# Side-chain swaps in an antibody Fv against a glyoxalase-like protein

The target was a glyoxalase-like domain-containing protein from Micrococcales.

Target sequence: MPTELVLLSDVEPTSEVMVRAASVDHPLGSFLEYRDGQIRQFVDADGNALLQIYRTRPVSVPREAAAAVQDPPQSFALWTDLAVPYGAPETARALADSIAEAVGGVVRERA

Starting Fv, with heavy chain (HC) and light chain (LC) each numbered sequentially: VH: QVQLVQSGAEVKKPGASVKVSCKASGYTFTDHQMHWVRQAPGQGLEWMGYIYPKKGLTKYNEKFRGKATMTSDTSASTAYMELSSLRSDDTAVYYCARFDSNTMTLDYWGQGTTVTVSS VL: DIVMTQSPSTLSASVGDRVTITCKASQDVYRILAWYQQKPGKAPKLLISDADTLQSGVPSRFSGSGSGTEFTLTISSLQPDDFATYFCQQSFNYPLTFGQGTKLEIK

Co-folded model of the target and the binder:
């Protein structure tokens, strides 16, 4: 997995939630879906990738999931892998944190 | 049957511009990105960018930003790529190609348009 | 930019040979890699998506493998129709980039 980040939450980050979170700093951005929604990508007005968001999956083995991330929260039901585009990691992290806030979740690095 | 038919070959002098067309049929034009790829004589393939009519979005390879302008006419199911301020090293075959978001590939290609720039 | 490096650049082979072409990415591209075939004067034709999935109508003698940074295209028994130039291409990150190509010639 090329992603460095994971969104851990109990509420799914739906496309509507993600678009709303991104629109604060990127009002002209667009949401692209690939592979029937397995890969989602937020791009700015020039088509530059801001964040790549994979399909949200239920956590099946909580202890193993917690061991796979740094500083895991006490509990979480959902796992969303995030890919940070090369060249703009601060922008990607800020967007990921905004999405996490919108769903009451947290962003963590893989262990 | 997906088909992409490009406009014919062009011979231009340095400093001129050229606009290549790519007429699509056999699918819903606005549902797919249309990509442009160039191939200089005897060389490999170089991705130039895309236009996505459904989103009103263009993405350029930065090498071609300011050189290439990608547009479309949705009512004609046609994509366009204009090259400005032509130089001899713009001599190449230019392809349009449809992008398939499920496979993330260029699954159908136009026949190519040869642009020759010579003084 | 993610650099895609193919080897060999030129390959001479005979009908019936098994040939292997490799493609190396400078950065992880996961499995988001395609292979194309191009004959002189013609547009490229998609052969393989997702590193190993054959496109409809592509003969079963073609196969692909790999993930991450190293990928291979194999033709198990070369046919006359297979003499062409082959390109790998990643679509994981912008700009999309192609390998420099491998020209497969008659020995």

All structures were computer models, and all effects on binding were predicted from them rather than measured.

## 1. HC L57I

Set against the starting design, which served as the first template, the HC L57I mutant was predicted to bind more weakly. HC L57, in CDR-H2, had rested against target strand residues L32 and V43. The mutant could not be placed reliably, so its contacts were unknown. Isoleucine is as hydrophobic as leucine but branches closer to the backbone, which suggested that shape mattered on this patch.

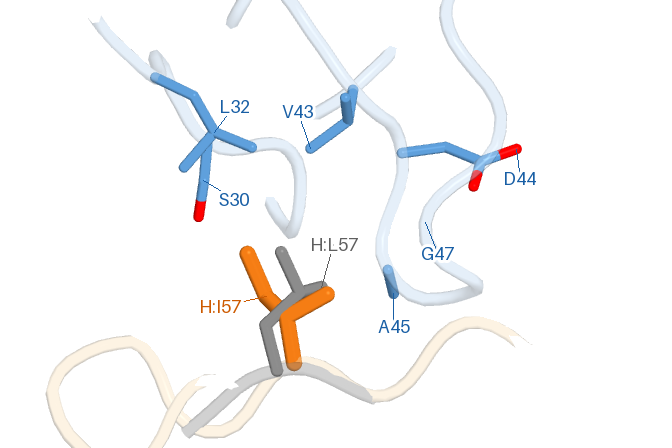
HC L57I near target L32, V43 and G47, with the old side chain gray, the new one orange and target residues blue. Throughout, dashed lines are the polar contacts of just the one model drawn; the text goes by what most predictions agree on, which may be fewer bonds.

## 2. HC F99V

For predicted binding, HC F99V was very harmful. In the template, this CDR-H3 phenylalanine lay against target Y34; with valine, no dependable binding geometry emerged. A small aliphatic side chain probably could not replace the broad surface that one aromatic ring offers another.

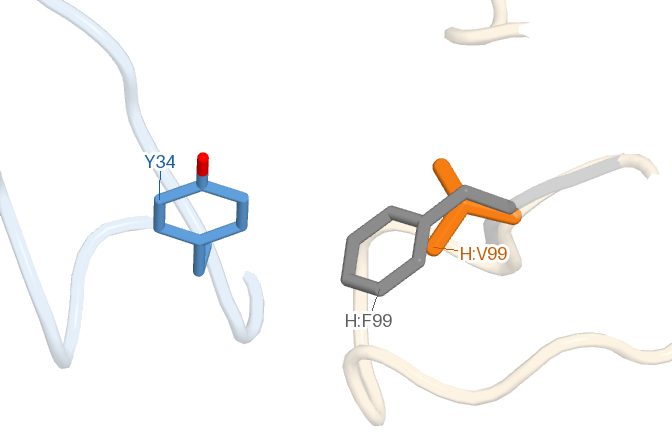
HC F99V laid onto the template's pose, beside target Y34.

## 3. HC T58Y/K59T

The HC T58Y/K59T mutant looked like a far worse binder than the template in the models. In CDR-H2, HC T58 had only grazed target D46 and G47, while HC K59 had packed against target G47 and hydrogen-bonded to target N48. The mutant's placement was uncertain. Either the added bulk or the loss of lysine's reach could have been responsible.

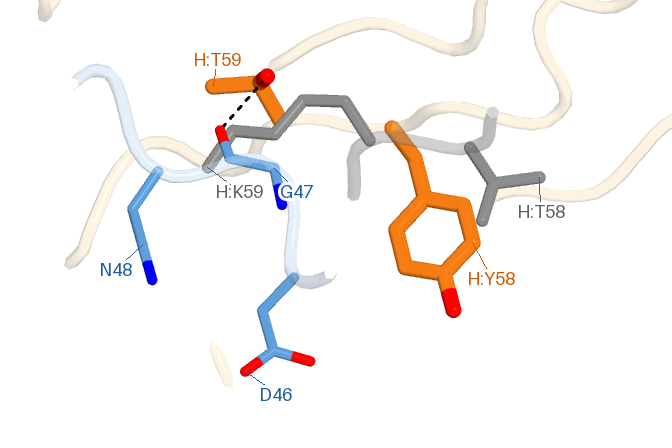
HC T58Y/K59T beside target D46, G47 and N48.

## 4. HC Y52M

The HC Y52M mutant was computed to bind far less tightly than the template. The CDR-H2 tyrosine had covered target L32, and the methionine version found no convincing orientation. Methionine is hydrophobic but flexible, so a flat, rigid ring may have made the better seat for the target's leucine.

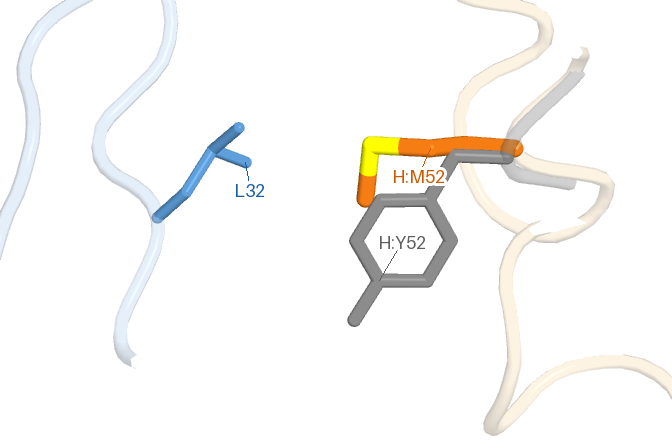
HC Y52M beside target L32.

## 5. HC K55W

With HC K55W, recognition of the target was expected to deteriorate sharply. This CDR-H2 lysine had done two jobs, hydrogen-bonding to the backbone of target F31 and leaning on target L32. No trustworthy contacts could be assigned to tryptophan. Its rigid rings were plausibly a poor substitute for a slender hydrocarbon stem with a polar tip.

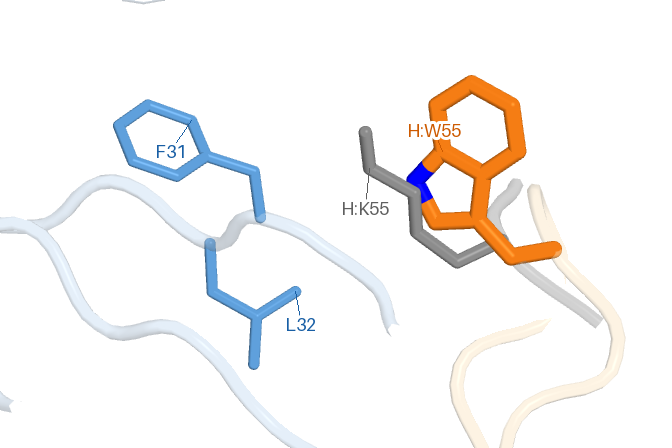
HC K55W laid onto the template's pose, near target F31 and L32.

## 6. HC N102W/LC D50A

Compared with the template, HC N102W/LC D50A gave much weaker predicted binding. HC N102, in CDR-H3, had hydrogen-bonded to the backbone of target D36, and LC D50, in CDR-L2, had formed a salt bridge with target R35. The mutant had no well-defined position. Alanine could not supply the charge and tryptophan may have crowded the target loop, but their effects could not be separated.

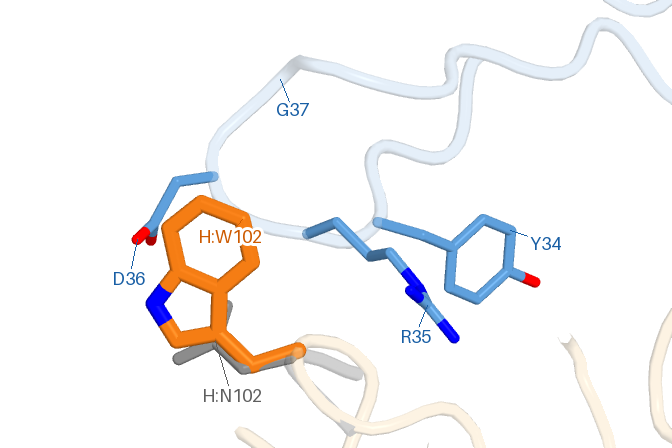
HC N102W laid onto the template's pose, near target Y34, R35, D36 and G37.

## 7. HC F99R/LC N93D

For modelled binding, HC F99R/LC N93D was severely damaging. HC F99 had contacted target Y34, and LC N93, in CDR-L3, had lain against target Y86. The new complex was too uncertain to interpret. Both swaps put charge where a neutral residue had met an aromatic ring. The result agreed with mutant 2 in suggesting a preference for phenylalanine at HC 99, although the LC swap may have contributed.

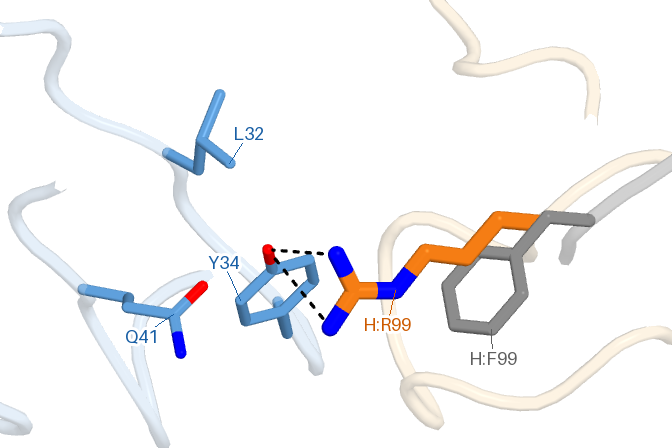
HC F99R near target L32, Y34 and Q41.

## 8. HC D31K

The HC D31K mutant appeared, by prediction, to be a much poorer binder than the template. HC D31, in CDR-H1, had no persistent contact with the target, and the mutant could not be positioned with confidence, so contacts did not explain the loss. The charge reversal may have disturbed longer-range electrostatics or the shape of the loop.

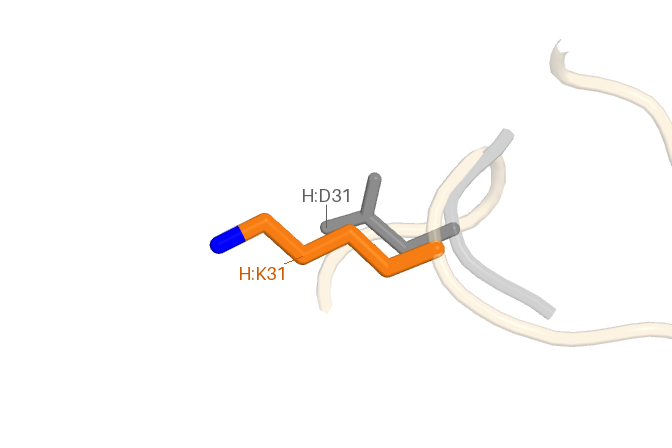
HC D31K, with no target residue close enough to be drawn.

## 9. HC T58V

The HC T58V mutant was predicted to bind more tightly, and it became the template. Valine, like threonine, only brushed target D46 and G47. Elsewhere, HC L57 gained packing against target G47, while HC N102 lost its hydrogen bond to the backbone of target D36. Replacing a hydroxyl with a methyl preserves the branched shape while removing polarity, which may have helped CDR-H2 settle against the target.

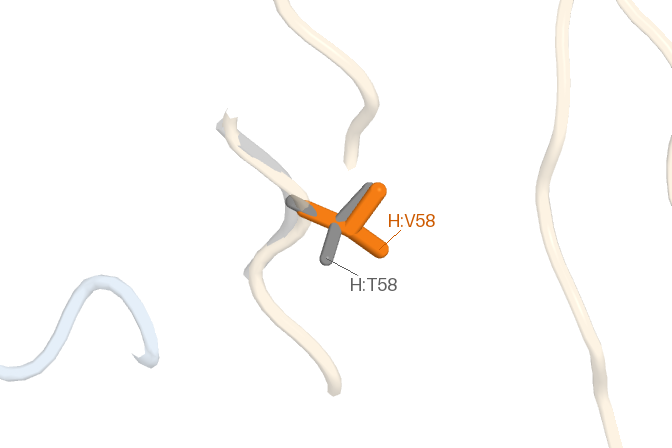
HC T58V, with no target residue near enough to be shown.

## 10. LC F92M

With LC F92M, recognition was expected to improve, and the swap joined HC T58V in the template. Both side chains at this CDR-L3 position made only glancing contact with target strand residues Q52 and Y54, and the recently gained packing of HC L57 against target G47 disappeared. These contacts did not account for the gain, though flexible methionine may have been easier to accommodate at the edge of the interface.

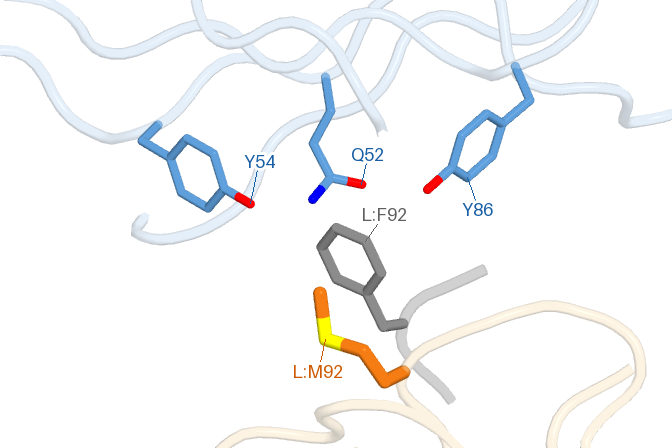
LC F92M near target Q52, Y54 and Y86.

## 11. LC Q55E

Side by side, the LC Q55E mutant and the template were predicted to bind about equally. Neither glutamine nor glutamate at this CDR-L2 position engaged the target steadily, although HC S101 lost its packing against target Y34. The added charge apparently found no useful partner, and the swap was not kept.

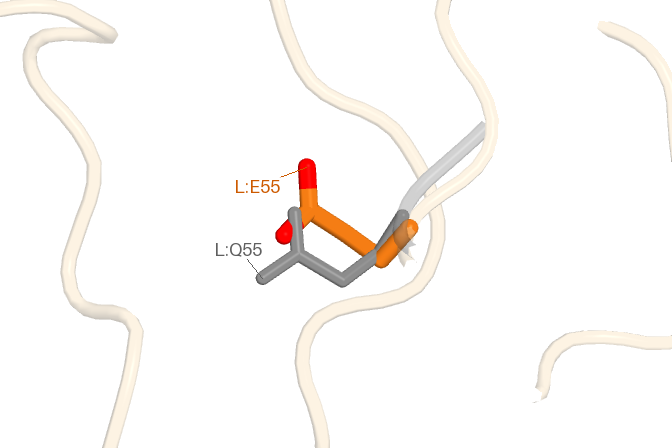
LC Q55E, with no target residue within drawing distance.

## 12. HC K59H

For computed binding, HC K59H was highly detrimental. Lysine had lain along target G47 and hydrogen-bonded to target N48, whereas the histidine mutant gave no reliable arrangement. Unlike mutant 3, this one isolated the position. Histidine, like threonine, is shorter than lysine and usually uncharged, so reach, positive charge or both probably mattered beside this acidic target loop.

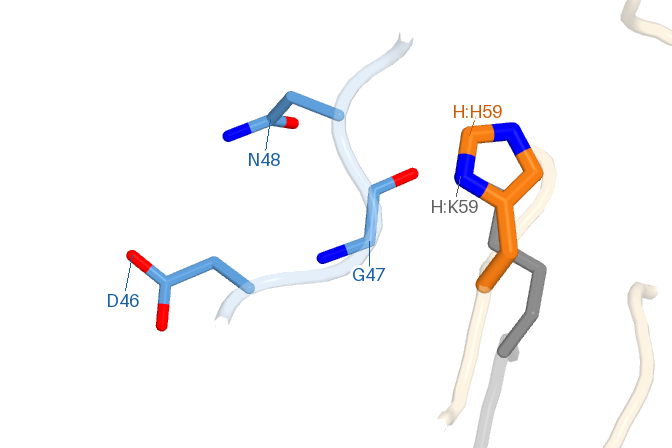
HC K59H beside target D46, G47 and N48.

## 13. HC N102D

The HC N102D mutant looked like neither a better nor a worse binder in the models, and the template stayed unchanged. By this stage, the asparagine only skimmed target R35 and D36, and aspartate did the same. With such light contact, an acid of similar size probably had little to gain from the arginine or lose to the neighbouring aspartate.

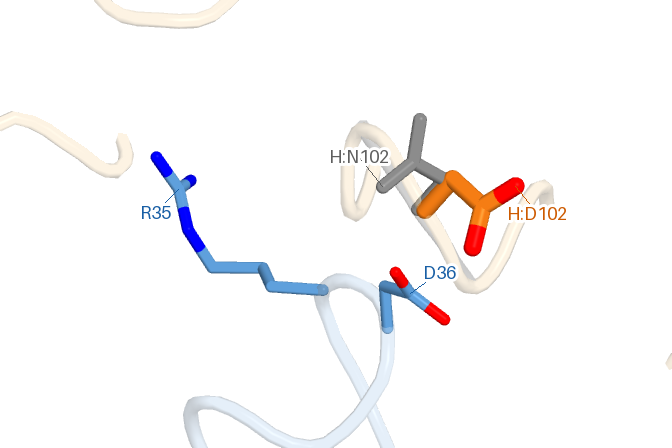
HC N102D beside target R35 and D36.

## 14. LC D50E

The LC D50E mutant was predicted to bind less tightly than the template, even though glutamate preserved the salt bridge with target R35. Its extra methylene may have forced a less comfortable geometry or cost more flexibility on pairing. Keeping a contact did not necessarily mean keeping its value.

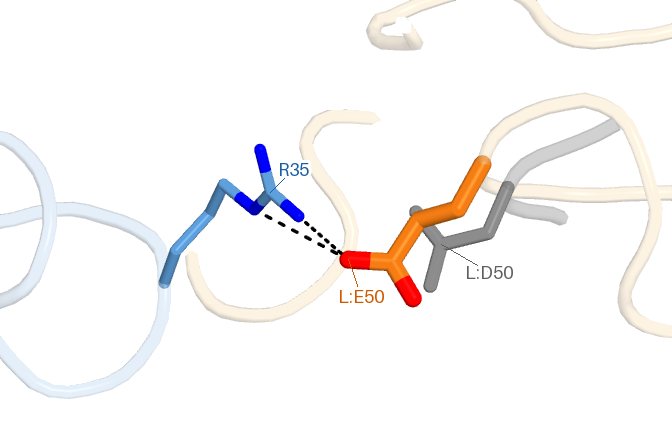
LC D50E beside target R35.

## 15. HC S101Y/LC I32V

With HC S101Y/LC I32V, recognition was expected to worsen greatly. Tyrosine at HC 101, in CDR-H3, kept serine's packing against target Y34 and its backbone-to-backbone hydrogen bond with target R35. Valine at LC 32, in CDR-L1, touched target R35 and I39 as lightly as isoleucine had.

The differences lay elsewhere. LC M92 gained packing against target Y54, but hydrogen bonds were lost from HC K55 to the backbone of target F31 and from LC Y94 to target Y34. This suggested a shift across the interface, for which neither swap could be singled out.

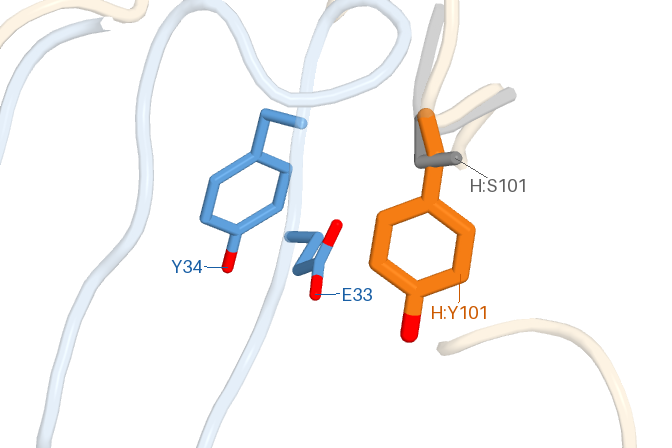
HC S101Y near target E33 and Y34.

## 16. HC S101E

Relative to the template, HC S101E left predicted binding about the same and was not carried forward. Glutamate retained both the packing against target Y34 and the main-chain hydrogen bond with target R35. A bond between backbones needs no particular side-chain group, which probably explained why it survived with serine, tyrosine and glutamate alike.

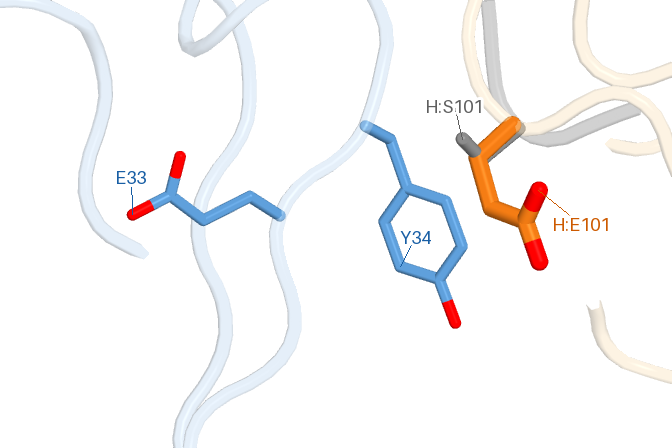
HC S101E near target E33 and Y34.

## 17. HC T105S/LC Y94D

For predicted binding, HC T105S/LC Y94D was beneficial, and both swaps entered the template. HC 105, in CDR-H3, had no lasting target contact before or after. LC Y94, in CDR-L3, had hydrogen-bonded to target Q41 in the starting design and to target Y34 in the latest template; aspartate merely grazed target G47. Losing that bond did not explain an improvement. Smaller side chains may have let the loops fit more easily, but neither swap was tested alone.

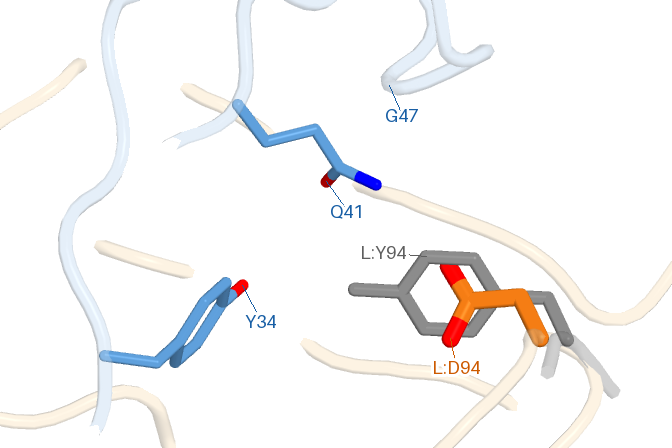
LC Y94D near target Y34, Q41 and G47.

## 18. LC Q55E

On the updated template, the LC Q55E mutant looked neither stronger nor weaker in modelled binding, and it was not retained. As in mutant 11, neither residue held a steady contact with the target. The same result in two backgrounds suggested that this position tolerated a negative charge without profiting from it.

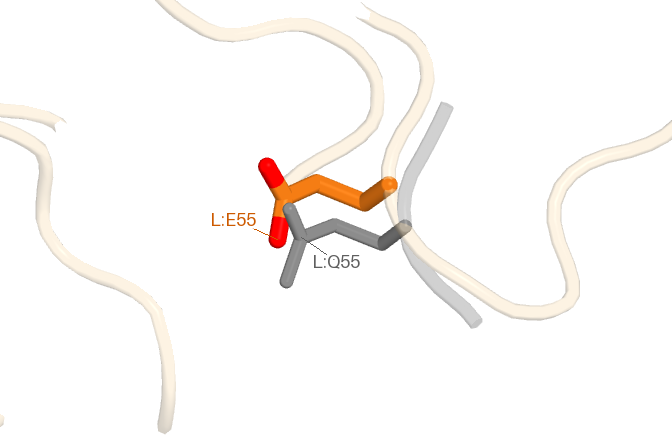
LC Q55E, with no target residue close enough to appear.

## The final design and what the target favored

The best design was mutant 17, which carried HC T58V/T105S and LC F92M/Y94D. It was predicted to bind far better than the starting Fv, and its interface was modelled with moderate confidence.

Final sequence: VH: QVQLVQSGAEVKKPGASVKVSCKASGYTFTDHQMHWVRQAPGQGLEWMGYIYPKKGLVKYNEKFRGKATMTSDTSASTAYMELSSLRSDDTAVYYCARFDSNTMSLDYWGQGTTVTVSS VL: DIVMTQSPSTLSASVGDRVTITCKASQDVYRILAWYQQKPGKAPKLLISDADTLQSGVPSRFSGSGSGTEFTLTISSLQPDDFATYFCQQSMNDPLTFGQGTKLEIK

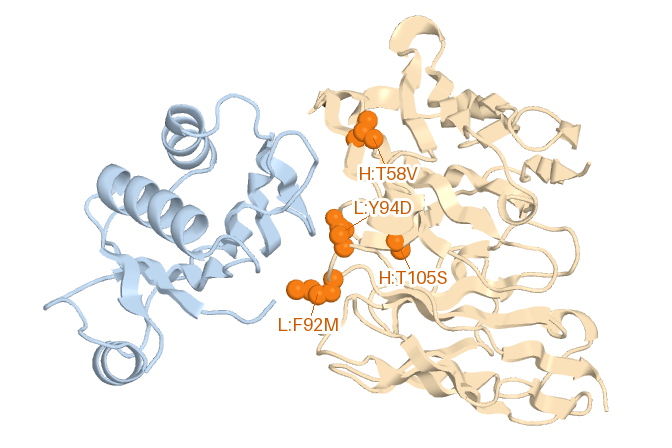
The whole final complex, with the target pale blue, the binder pale orange and the side chains that differ from the start as orange spheres.

The predictions favored a binder that covered the target's strand residues L32, Y34 and V43 and made polar contacts with the adjoining loops. In CDR-H2, that meant aromatic HC Y52 against target L32 and leucine at HC 57 across target L32 and V43. Long lysines were preferred on either side, with HC K55 reaching the backbone of target F31 and HC K59 reaching target G47 and N48.

Around target Y34, the models favored the ring of HC F99, accompanied by a hydrogen bond from HC Q33 and packing from HC M104, two residues that were never varied. Target R35 was best paired with the short acid LC D50, and it also lay against HC M104 and LC I32. HC S101 bonded to the backbone of target R35, and in the final model HC N102 again bonded to that of target D36. Each of these two HC positions had tolerated an acidic side chain.

The predicted gains came from the margins, with valine at HC 58, methionine at LC 92, and serine at HC 105 together with aspartate at LC 94. The predictions argued against replacing the central aromatics or the contacting lysines, reversing the charge at HC D31, and even making conservative changes of branching at HC L57 or length at LC D50.